How does a small helical protein hold on to a surface that mixes negative charge with aromatic rings? The target is a DUF4325 domain-containing protein from Butyrivibrio, and the site consists mostly of loops, where aspartates and glutamates lie beside tryptophans and tyrosines. Carboxylates give up water reluctantly unless offered polar partners, while rings favor nonpolar cover.

Target sequence: MSTIDIDGIFAPGEVVYNNFHISSTKTMEEQWDNLHEDLIQVEYEGGLILDIGWYPECDPTGRFIINLIKDYNWENPLKRIEAKNIGEMYRAINAIIVEFIQKKNY

Starting design, a 70-residue minibinder with two helices: NKEEKEKLAEELKPEYQEVSEIRRTFKYAFEEAIKQGKLSEEEAEKAEEILRILSEEKERLLSIIRELKQ

Predicted starting complex, target first:
Amino acid sequence: MSTIDIDGIFAPGEVVYNNFHISSTKTMEEQWDNLHEDLIQVEYEGGLILDIGWYPECDPTGRFIINLIKDYNWENPLKRIEAKNIGEMYRAINAIIVEFIQKKNY
Amino acid sequence: NKEEKEKLAEELKPEYQEVSEIRRTFKYAFEEAIKQGKLSEEEAEKAEEILRILSEEKERLLSIIRELKQ
Repeated sequence: MSTIDIDGIFAPGEVVYNNFHISSTKTMEEQWDNLHEDLIQVEYEGGLILDIGWYPECDPTGRFIINLIKDYNWENPLKRIEAKNIGEMYRAINAIIVEFIQKKNY
Repeated sequence: NKEEKEKLAEELKPEYQEVSEIRRTFKYAFEEAIKQGKLSEEEAEKAEEILRILSEEKERLLSIIRELKQ
């Protein structure tokens, strides 16, 4: 059973997929083959997509990239944050939601 | 032997990463084209099929790398 409350963390977004299987109790080298580019994607109103992935894929020396994009403009995200661990990743997600979803209505 | 398998696995990782990048680049281009109304229904269906094929090849490469590292 997943320990992550998807609806609580990403509200009011719609989770498109969640393939996140990265444990905070293992090194990235131990779980290298879970370090995917396609970890979590959430859709919000106003053409907003929150995208979380690990880059380079399956490379333990990489990092999480958290992108907020609008209208499929992947080349120029509204916000891009790099996170080296799961704690930083969650803080980045929360910061984006507060600033762009809660503060800015569409 | 195990040493040779591990060396091959490390040599294949960059190839896997290239396939992953090609797939992602392709996906983003098609998503943008769909949003702009540039694709017919038939073209969109072919694009989804291409993405499915790339995803399958990506997963097959990862499976091979996993087996070599076992």

All structures and binding effects described here come from computer prediction, with no laboratory measurement behind them. Each mutant is made from the working design, the best binder so far, and compared with it. Mutations are always in the binder, and target residues are identified as such.

## Position 24

Problem: Rate phenylalanine in place of Arg24: is it predicted to help, hurt or be neutral?

Solution: It hurts badly in the prediction and is dropped. From the first helix, Arg24 forms salt bridges with the target's Glu37 and Asp38, hydrogen-bonds to the Glu37 backbone and to Tyr55, and lies against both Glu37 and Tyr55. The mutant cannot be placed reliably on the target, probably because a phenyl ring supplies neither charge nor hydrogen-bond donors.

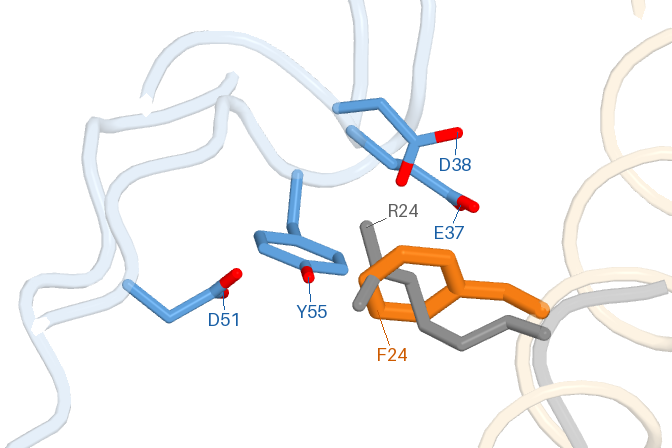
Phenylalanine in place of Arg24, with the old side chain gray, the new one orange, and the target's Glu37, Asp38, Asp51 and Tyr55 blue. Each close-up shows one of several predicted models, with close polar atoms joined by dashes; the text goes by what most predictions agree on, which may be fewer bonds.

## Positions 20, 27 and 58

Problem: Before anyone orders glutamate in place of Ser20, leucine in place of Lys27 and arginine in place of Lys58, is the combination expected to hurt binding?

Solution: Yes, predicted binding suffers greatly, and the starting design stays. Ser20 hydrogen-bonds to the target's Glu57, Lys58 pairs with that same acid from the second helix, and Lys27 only grazes the target. The mutant has no trustworthy binding geometry. Repulsion between the new glutamate and Glu57 is plausible, but no single mutation can be blamed.

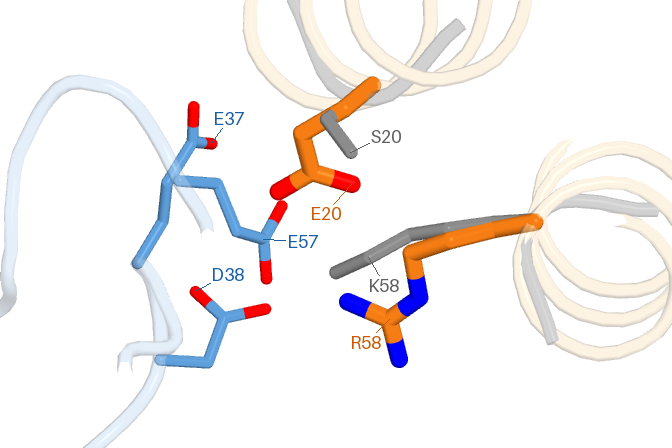
Glutamate in place of Ser20 and arginine in place of Lys58, laid onto the earlier design's pose near the target's Glu37, Asp38 and Glu57.

## Position 13

Problem: Does leucine in place of Lys13 weaken predicted binding?

Solution: No, it strengthens it, and this mutant becomes the working design. Lys13, on the first helix, rests against the target's Trp32, whereas leucine just brushes the target's Cys58. An uncharged, helix-friendly residue may suit this spot, but the contacts do not explain the gain.

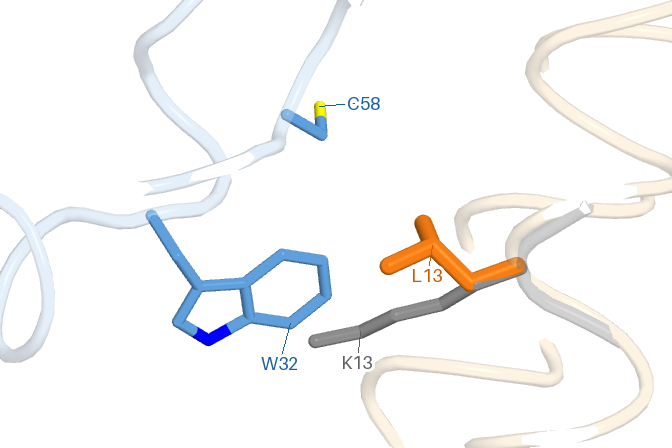
Leucine in place of Lys13, with the target's Trp32 and Cys58.

## Position 58

Problem: Does arginine in place of Lys58, on its own, undermine the working design's modelled hold on the target?

Solution: Yes, it undermines it, so lysine stays. Arginine keeps the salt bridge to the target's Glu57 and also reaches Asp38, while the binder's Gln17 settles against Glu57. However, the binder loses the Ser20 hydrogen bond to Glu57 and the Arg23 salt bridge to Asp38. The larger charged group seems to compete with its neighbors for the same acids.

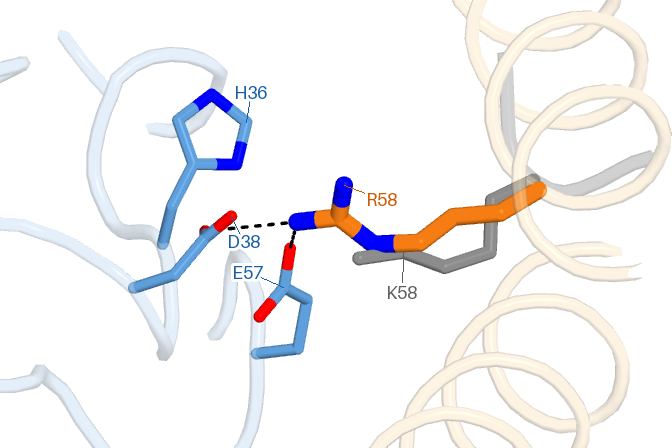
Arginine in place of Lys58, with the target's His36, Asp38 and Glu57.

## Positions 23, 31 and 32

Problem: Helpful, harmful or neutral: how do lysine in place of Arg23, aspartate in place of Glu31 and serine in place of Glu32 rate together?

Solution: Predicted binding is about the same, and none is kept. Lys23 loses arginine's salt bridge to the target's Asp38. The shorter Asp31 still meets the target's Tyr72 but gives up the hydrogen bond to Trp74. Binder position 32 has no lasting contact either way. The lost bonds may be dispensable here, although the mutations could offset one another.

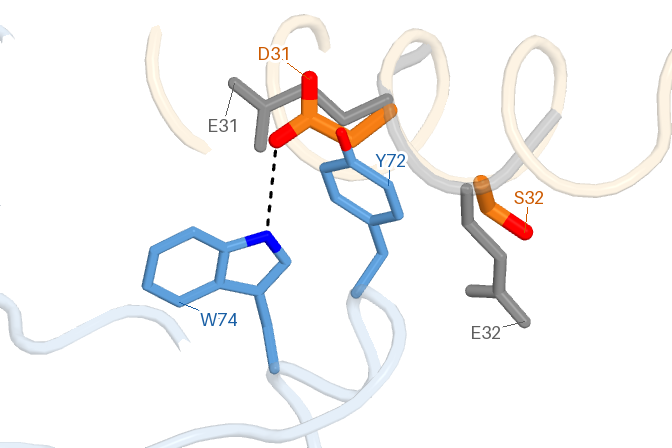
Aspartate in place of Glu31 and serine in place of Glu32, with the target's Tyr72 and Trp74.

## Position 16

Problem: Before serine in place of Tyr16 goes on an order sheet, is it predicted to hurt binding?

Solution: Yes, modelled binding suffers, and serine is not adopted. Tyr16, on the first helix, covers the target's Glu57 and Cys58 and hydrogen-bonds to Glu57. Serine makes no stable contact. The binder's Gln17, Lys58 and Leu62 gain packing against those same target residues, but apparently cannot make up for the missing ring.

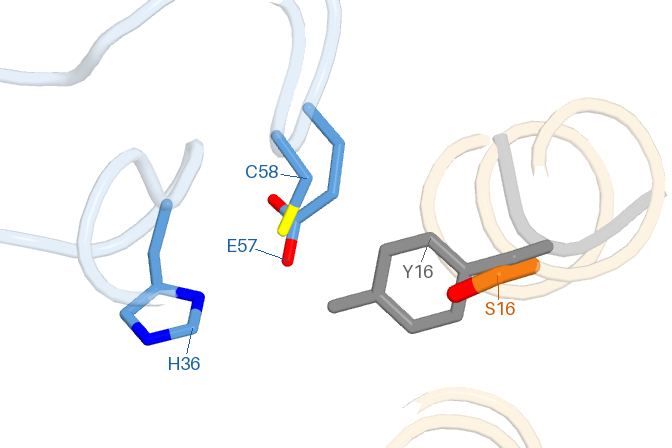
Serine in place of Tyr16, with the target's His36, Glu57 and Cys58.

## Position 16 again

Problem: Does phenylalanine in place of Tyr16 weaken computed binding?

Solution: No, it strengthens it, and Phe16 joins Leu13 in the working design. The ring still lies against the target's Glu57 and Cys58, although the hydrogen bond disappears with the hydroxyl. Together with the serine mutant, this suggests that ring packing is what matters. The hydroxyl may cost more to strip of water than its bond repays.

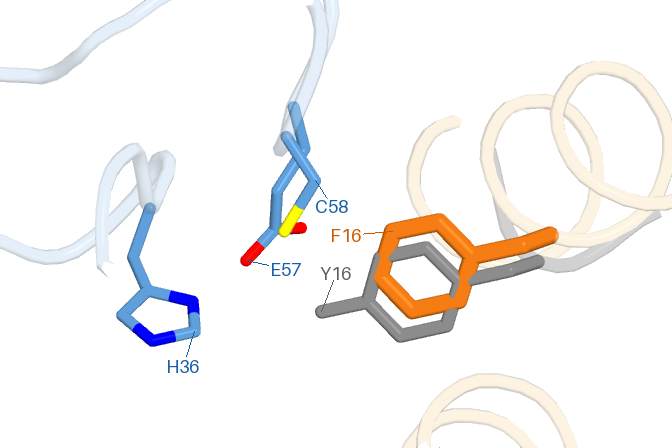
Phenylalanine in place of Tyr16, with the target's His36, Glu57 and Cys58.

## Position 31

Problem: Does glutamine in place of Glu31 undermine what the working design does well?

Solution: No, it keeps pace in the prediction, and glutamate stays. Both side chains lean on the target's Tyr72 and hydrogen-bond to Trp74. An amide of similar length can accept a hydrogen bond too, so the negative charge appears unnecessary.

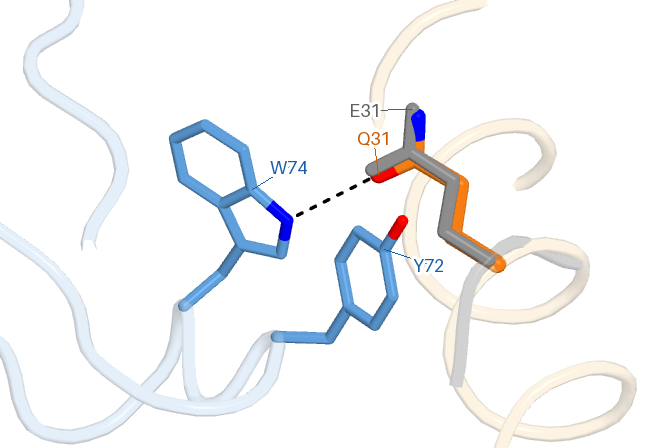
Glutamine in place of Glu31, with the target's Tyr72 and Trp74.

## Positions 16, 23 and 24

Problem: Rate histidine in place of Phe16, lysine in place of Arg23 and phenylalanine in place of Arg24: do they help, hurt or make no difference?

Solution: They are predicted to hurt severely and are discarded. His16 touches the target's Glu57 but loses Cys58, while Lys23 preserves the salt bridge to Asp38. Phe24 sits against the target's Glu37 and Asp38, losing arginine's Glu37 salt bridge and Tyr55 packing. The binder's Ser20 gains a hydrogen bond to Glu37. Phe24 is a likely contributor, given its earlier result alone, but the others may share the blame.

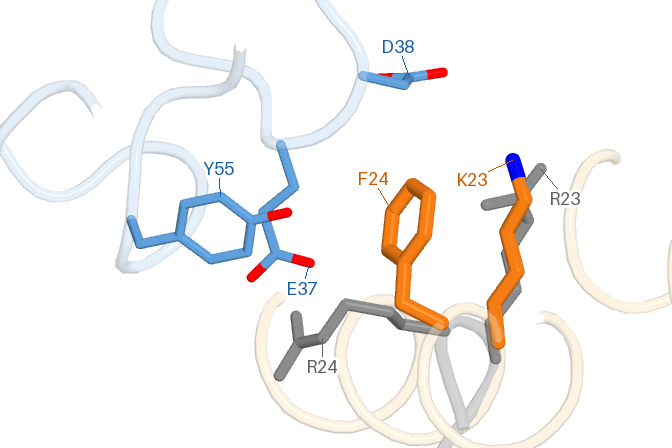
Phenylalanine in place of Arg24 and lysine in place of Arg23, with the target's Glu37, Asp38 and Tyr55.

## Position 21

Problem: Before ordering lysine in place of Glu21, should we expect it to hurt binding?

Solution: No, it is predicted to be essentially neutral, and Glu21 remains. Either residue makes only glancing contact with the target's Glu37. Reversing the charge on an acid-rich site sounds attractive, but this side chain is probably too peripheral to benefit.

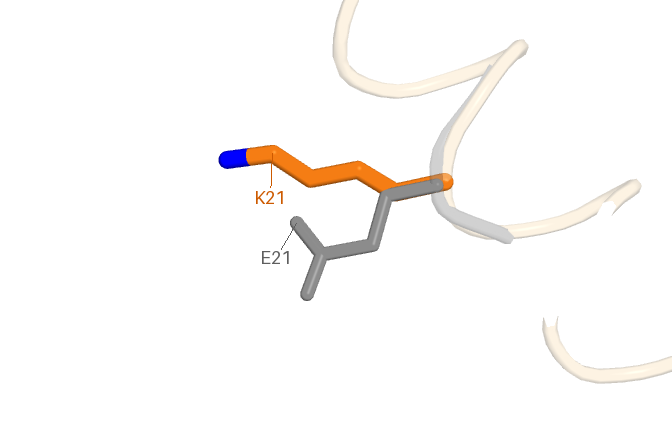
Lysine in place of Glu21, with no target residue close enough to be drawn.

## Position 27

Problem: Does proline in place of Lys27 weaken modelled binding?

Solution: Yes, greatly, and lysine is retained. Lys27 only skims the target's Tyr17, Asp38 and Gln41, and proline has no persistent contact. Elsewhere, the binder's Arg23 loses its salt bridge to Asp38 and Glu31 leaves the target's Tyr72. Proline lacks the backbone hydrogen a helix needs, so it probably distorts the first helix and displaces residues on both sides.

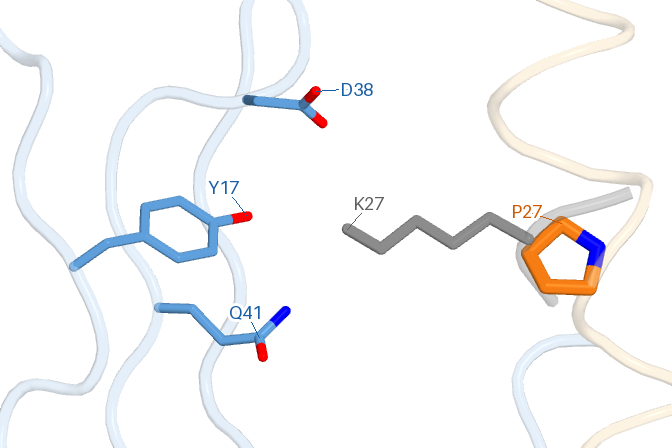
Proline in place of Lys27, with the target's Tyr17, Asp38 and Gln41.

## Positions 16, 24 and 62

Problem: Do isoleucine in place of Phe16, valine in place of Arg24 and phenylalanine in place of Leu62 undermine the working design?

Solution: Yes, predicted binding is far worse, and none is carried forward. The mutant finds no dependable placement. It gives up the ring against the target's Glu57 and Cys58 and the charge paired with Glu37, and it enlarges a second-helix residue that touches the target's Trp32 and Cys58. Any of these could contribute.

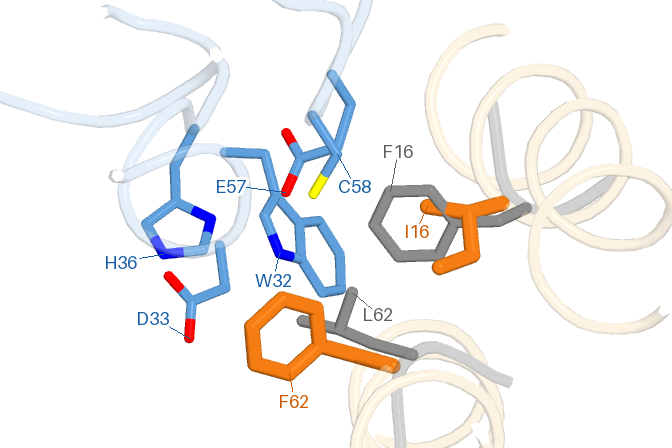
Phenylalanine in place of Leu62 and isoleucine in place of Phe16, with the target's Trp32, Asp33, His36, Glu57 and Cys58.

## Position 35

Problem: How does arginine in place of Lys35 rate: helpful, harmful or neutral?

Solution: It is roughly neutral for predicted binding and is not kept. Like lysine, arginine rests on the target's Tyr72, and it adds packing against Asp71 and a hydrogen bond to that residue's backbone. Such bonds at the end of the interface may merely replace bonds to water.

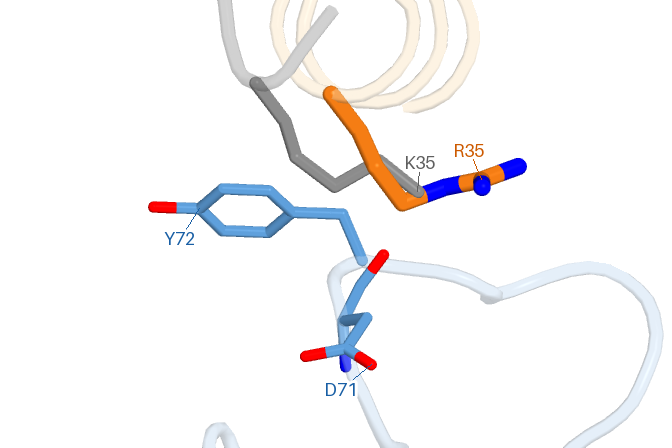
Arginine in place of Lys35, with the target's Asp71 and Tyr72.

## Positions 23, 24 and 58

Problem: Before an order goes out for phenylalanine in place of Arg23, alanine in place of Arg24 and alanine in place of Lys58, is the set expected to hurt binding?

Solution: Yes, computed binding suffers heavily, and the working design stands. The original residues form salt bridges with the target's Asp38, Glu37 and Glu57, respectively. The mutant yields no credible complex, which suggests that these acids need positive partners, without showing how much each pairing contributes.

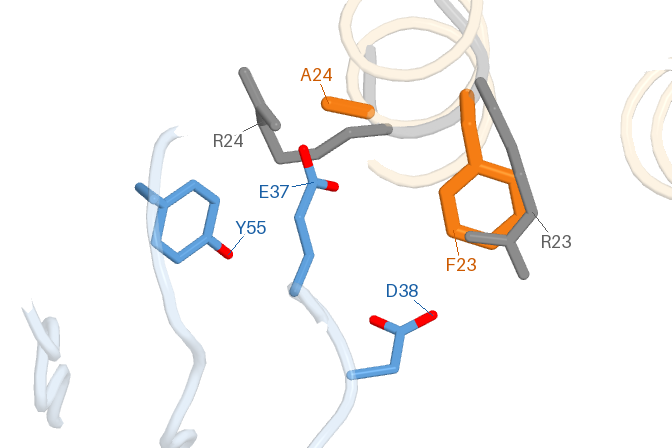
Alanine in place of Arg24 and phenylalanine in place of Arg23, laid onto the earlier design's pose near the target's Glu37, Asp38 and Tyr55.

## Position 17

Problem: Does methionine in place of Gln17 weaken predicted binding?

Solution: Yes, it does, so glutamine stays. Gln17 lies against the target's Pro56 and hydrogen-bonds to the backbone of Glu57. Methionine loses both interactions and touches the target's Asp59 instead. The amide's bond to the backbone probably steadies the first helix against this loop in a way methionine cannot.

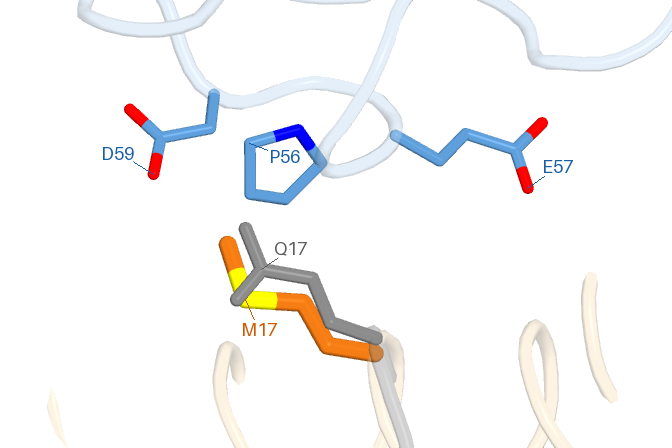
Methionine in place of Gln17, with the target's Pro56, Glu57 and Asp59.

## Positions 28, 35 and 69

Problem: Do tryptophan in place of Tyr28, alanine in place of Lys35 and arginine in place of Lys69 undermine the working design's modelled binding?

Solution: No, they build on it, and all three enter the working design. The target partners are unchanged: Trp28 meets Trp74, Ala35 meets Tyr72, and Arg69, on the second helix, meets Trp32. Broader indole and guanidinium groups may cover the target's rings better, but the contacts do not reveal which mutation is responsible.

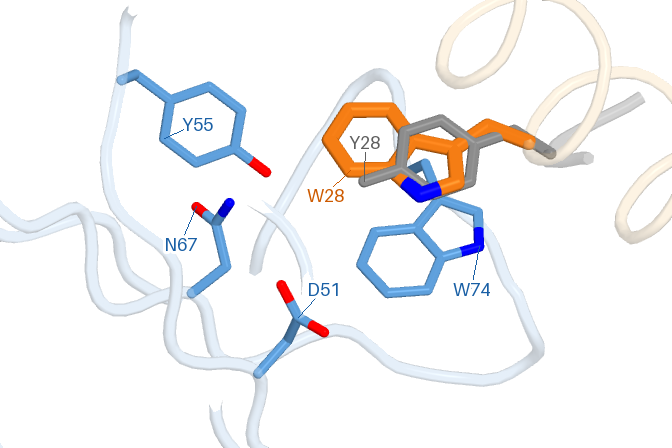
Tryptophan in place of Tyr28, with the target's Asp51, Tyr55, Asn67 and Trp74.

## Positions 25, 31 and 42

Problem: Rate arginine in place of Thr25, glutamine in place of Glu31 and lysine in place of Glu42: are they a help, a hindrance or neutral?

Solution: They come out about neutral in the prediction, and none is adopted. Binder positions 25 and 42 make no sustained contact before or after, and Gln31 preserves the contacts with the target's Tyr72 and Trp74. The binder's Lys27 gains a salt bridge to the target's Asp38 without evident benefit. Making the binder more positive overall seems insufficient.

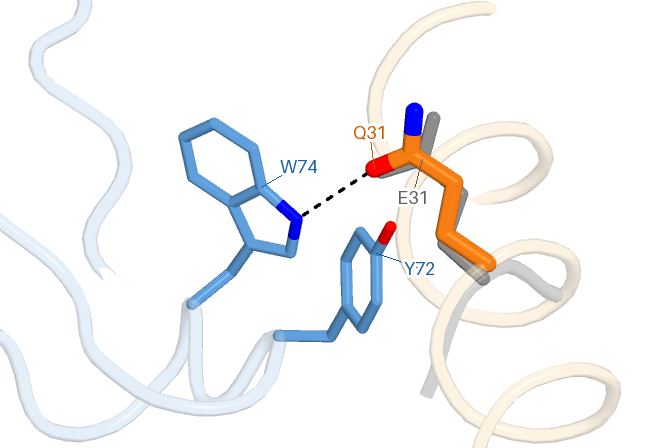
Glutamine in place of Glu31, with the target's Tyr72 and Trp74.

## Position 52

Problem: Before glutamate in place of Arg52 is ordered, is it predicted to hurt binding?

Solution: No, it is essentially neutral, and Arg52 stays. This second-helix position does not engage the target with either residue, which probably explains why reversing its charge matters so little.

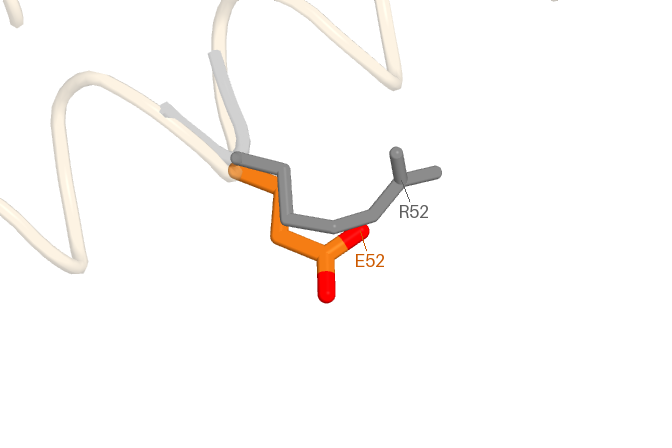
Glutamate in place of Arg52, with no target residue near enough to be drawn.

## Position 31 again

Problem: Does glutamine in place of Glu31 alone weaken binding, now that Trp28, Ala35 and Arg69 are present?

Solution: No, predicted binding looks unaffected, and glutamate remains. Packing against the target's Tyr72 and the hydrogen bond to Trp74 persist. The salt bridge from the binder's Lys27 to the target's Asp38 appears again, still with no clear gain.

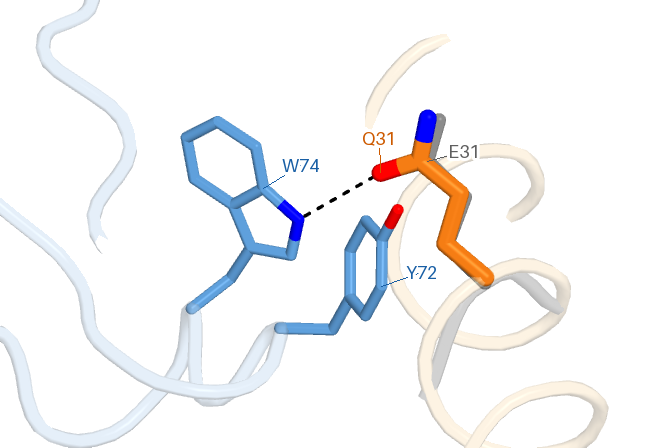
Glutamine in place of Glu31, beside the target's Tyr72 and Trp74.

## The resulting design

The best design overall carries Leu13, Phe16, Trp28, Ala35 and Arg69. It is predicted to bind far better than the starting design, with a confidently modelled interface.

Final sequence: NKEEKEKLAEELLPEFQEVSEIRRTFKWAFEEAIAQGKLSEEEAEKAEEILRILSEEKERLLSIIRELRQ

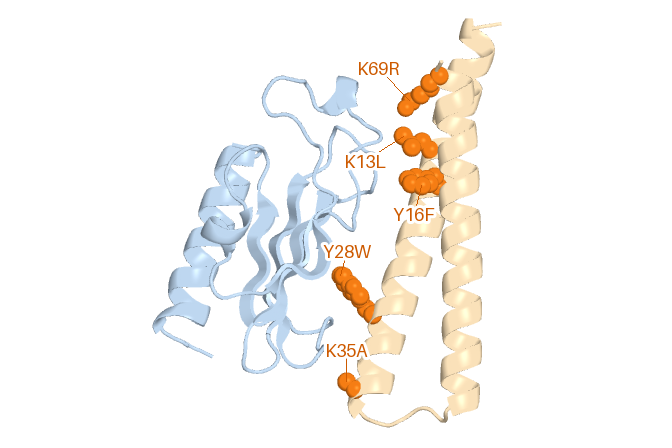
The whole final complex, with the target pale blue, the binder pale orange, and side chains that differ from the start as orange spheres.

## What this target wants

The predictions favor well-placed polar partners for the target's acids. The clearest case is the binder's Arg24, against the target's Glu37 and Tyr55: every mutant lacking it fares far worse. Around the target's Glu57, they favor Gln17 for the backbone and lysine over arginine at binder position 58, with Ser20 supplying a further hydrogen bond. The binder's Arg23 pairs with the target's Asp38, though that bridge appears less essential.

They also favor nonpolar cover nearby, with phenylalanine at binder position 16 over the target's Glu57 and Cys58, and leucine over lysine at 13. The binder's Leu62, Ile65, Arg66 and Arg69 lie against the target's Trp32, and Arg66 also bonds to Asp33. At the other end, the binder's Trp28 and Ala35 meet the target's Trp74 and Tyr72, while position 31 accepts glutamate or glutamine. Trp28, Ala35 and Arg69 are supported only as a set.

The predictions disfavor a nonpolar residue at binder position 24, serine at 16, methionine at 17 and proline within the first helix. Charge changes at peripheral positions bring little, and an added contact does not by itself mean stronger predicted binding.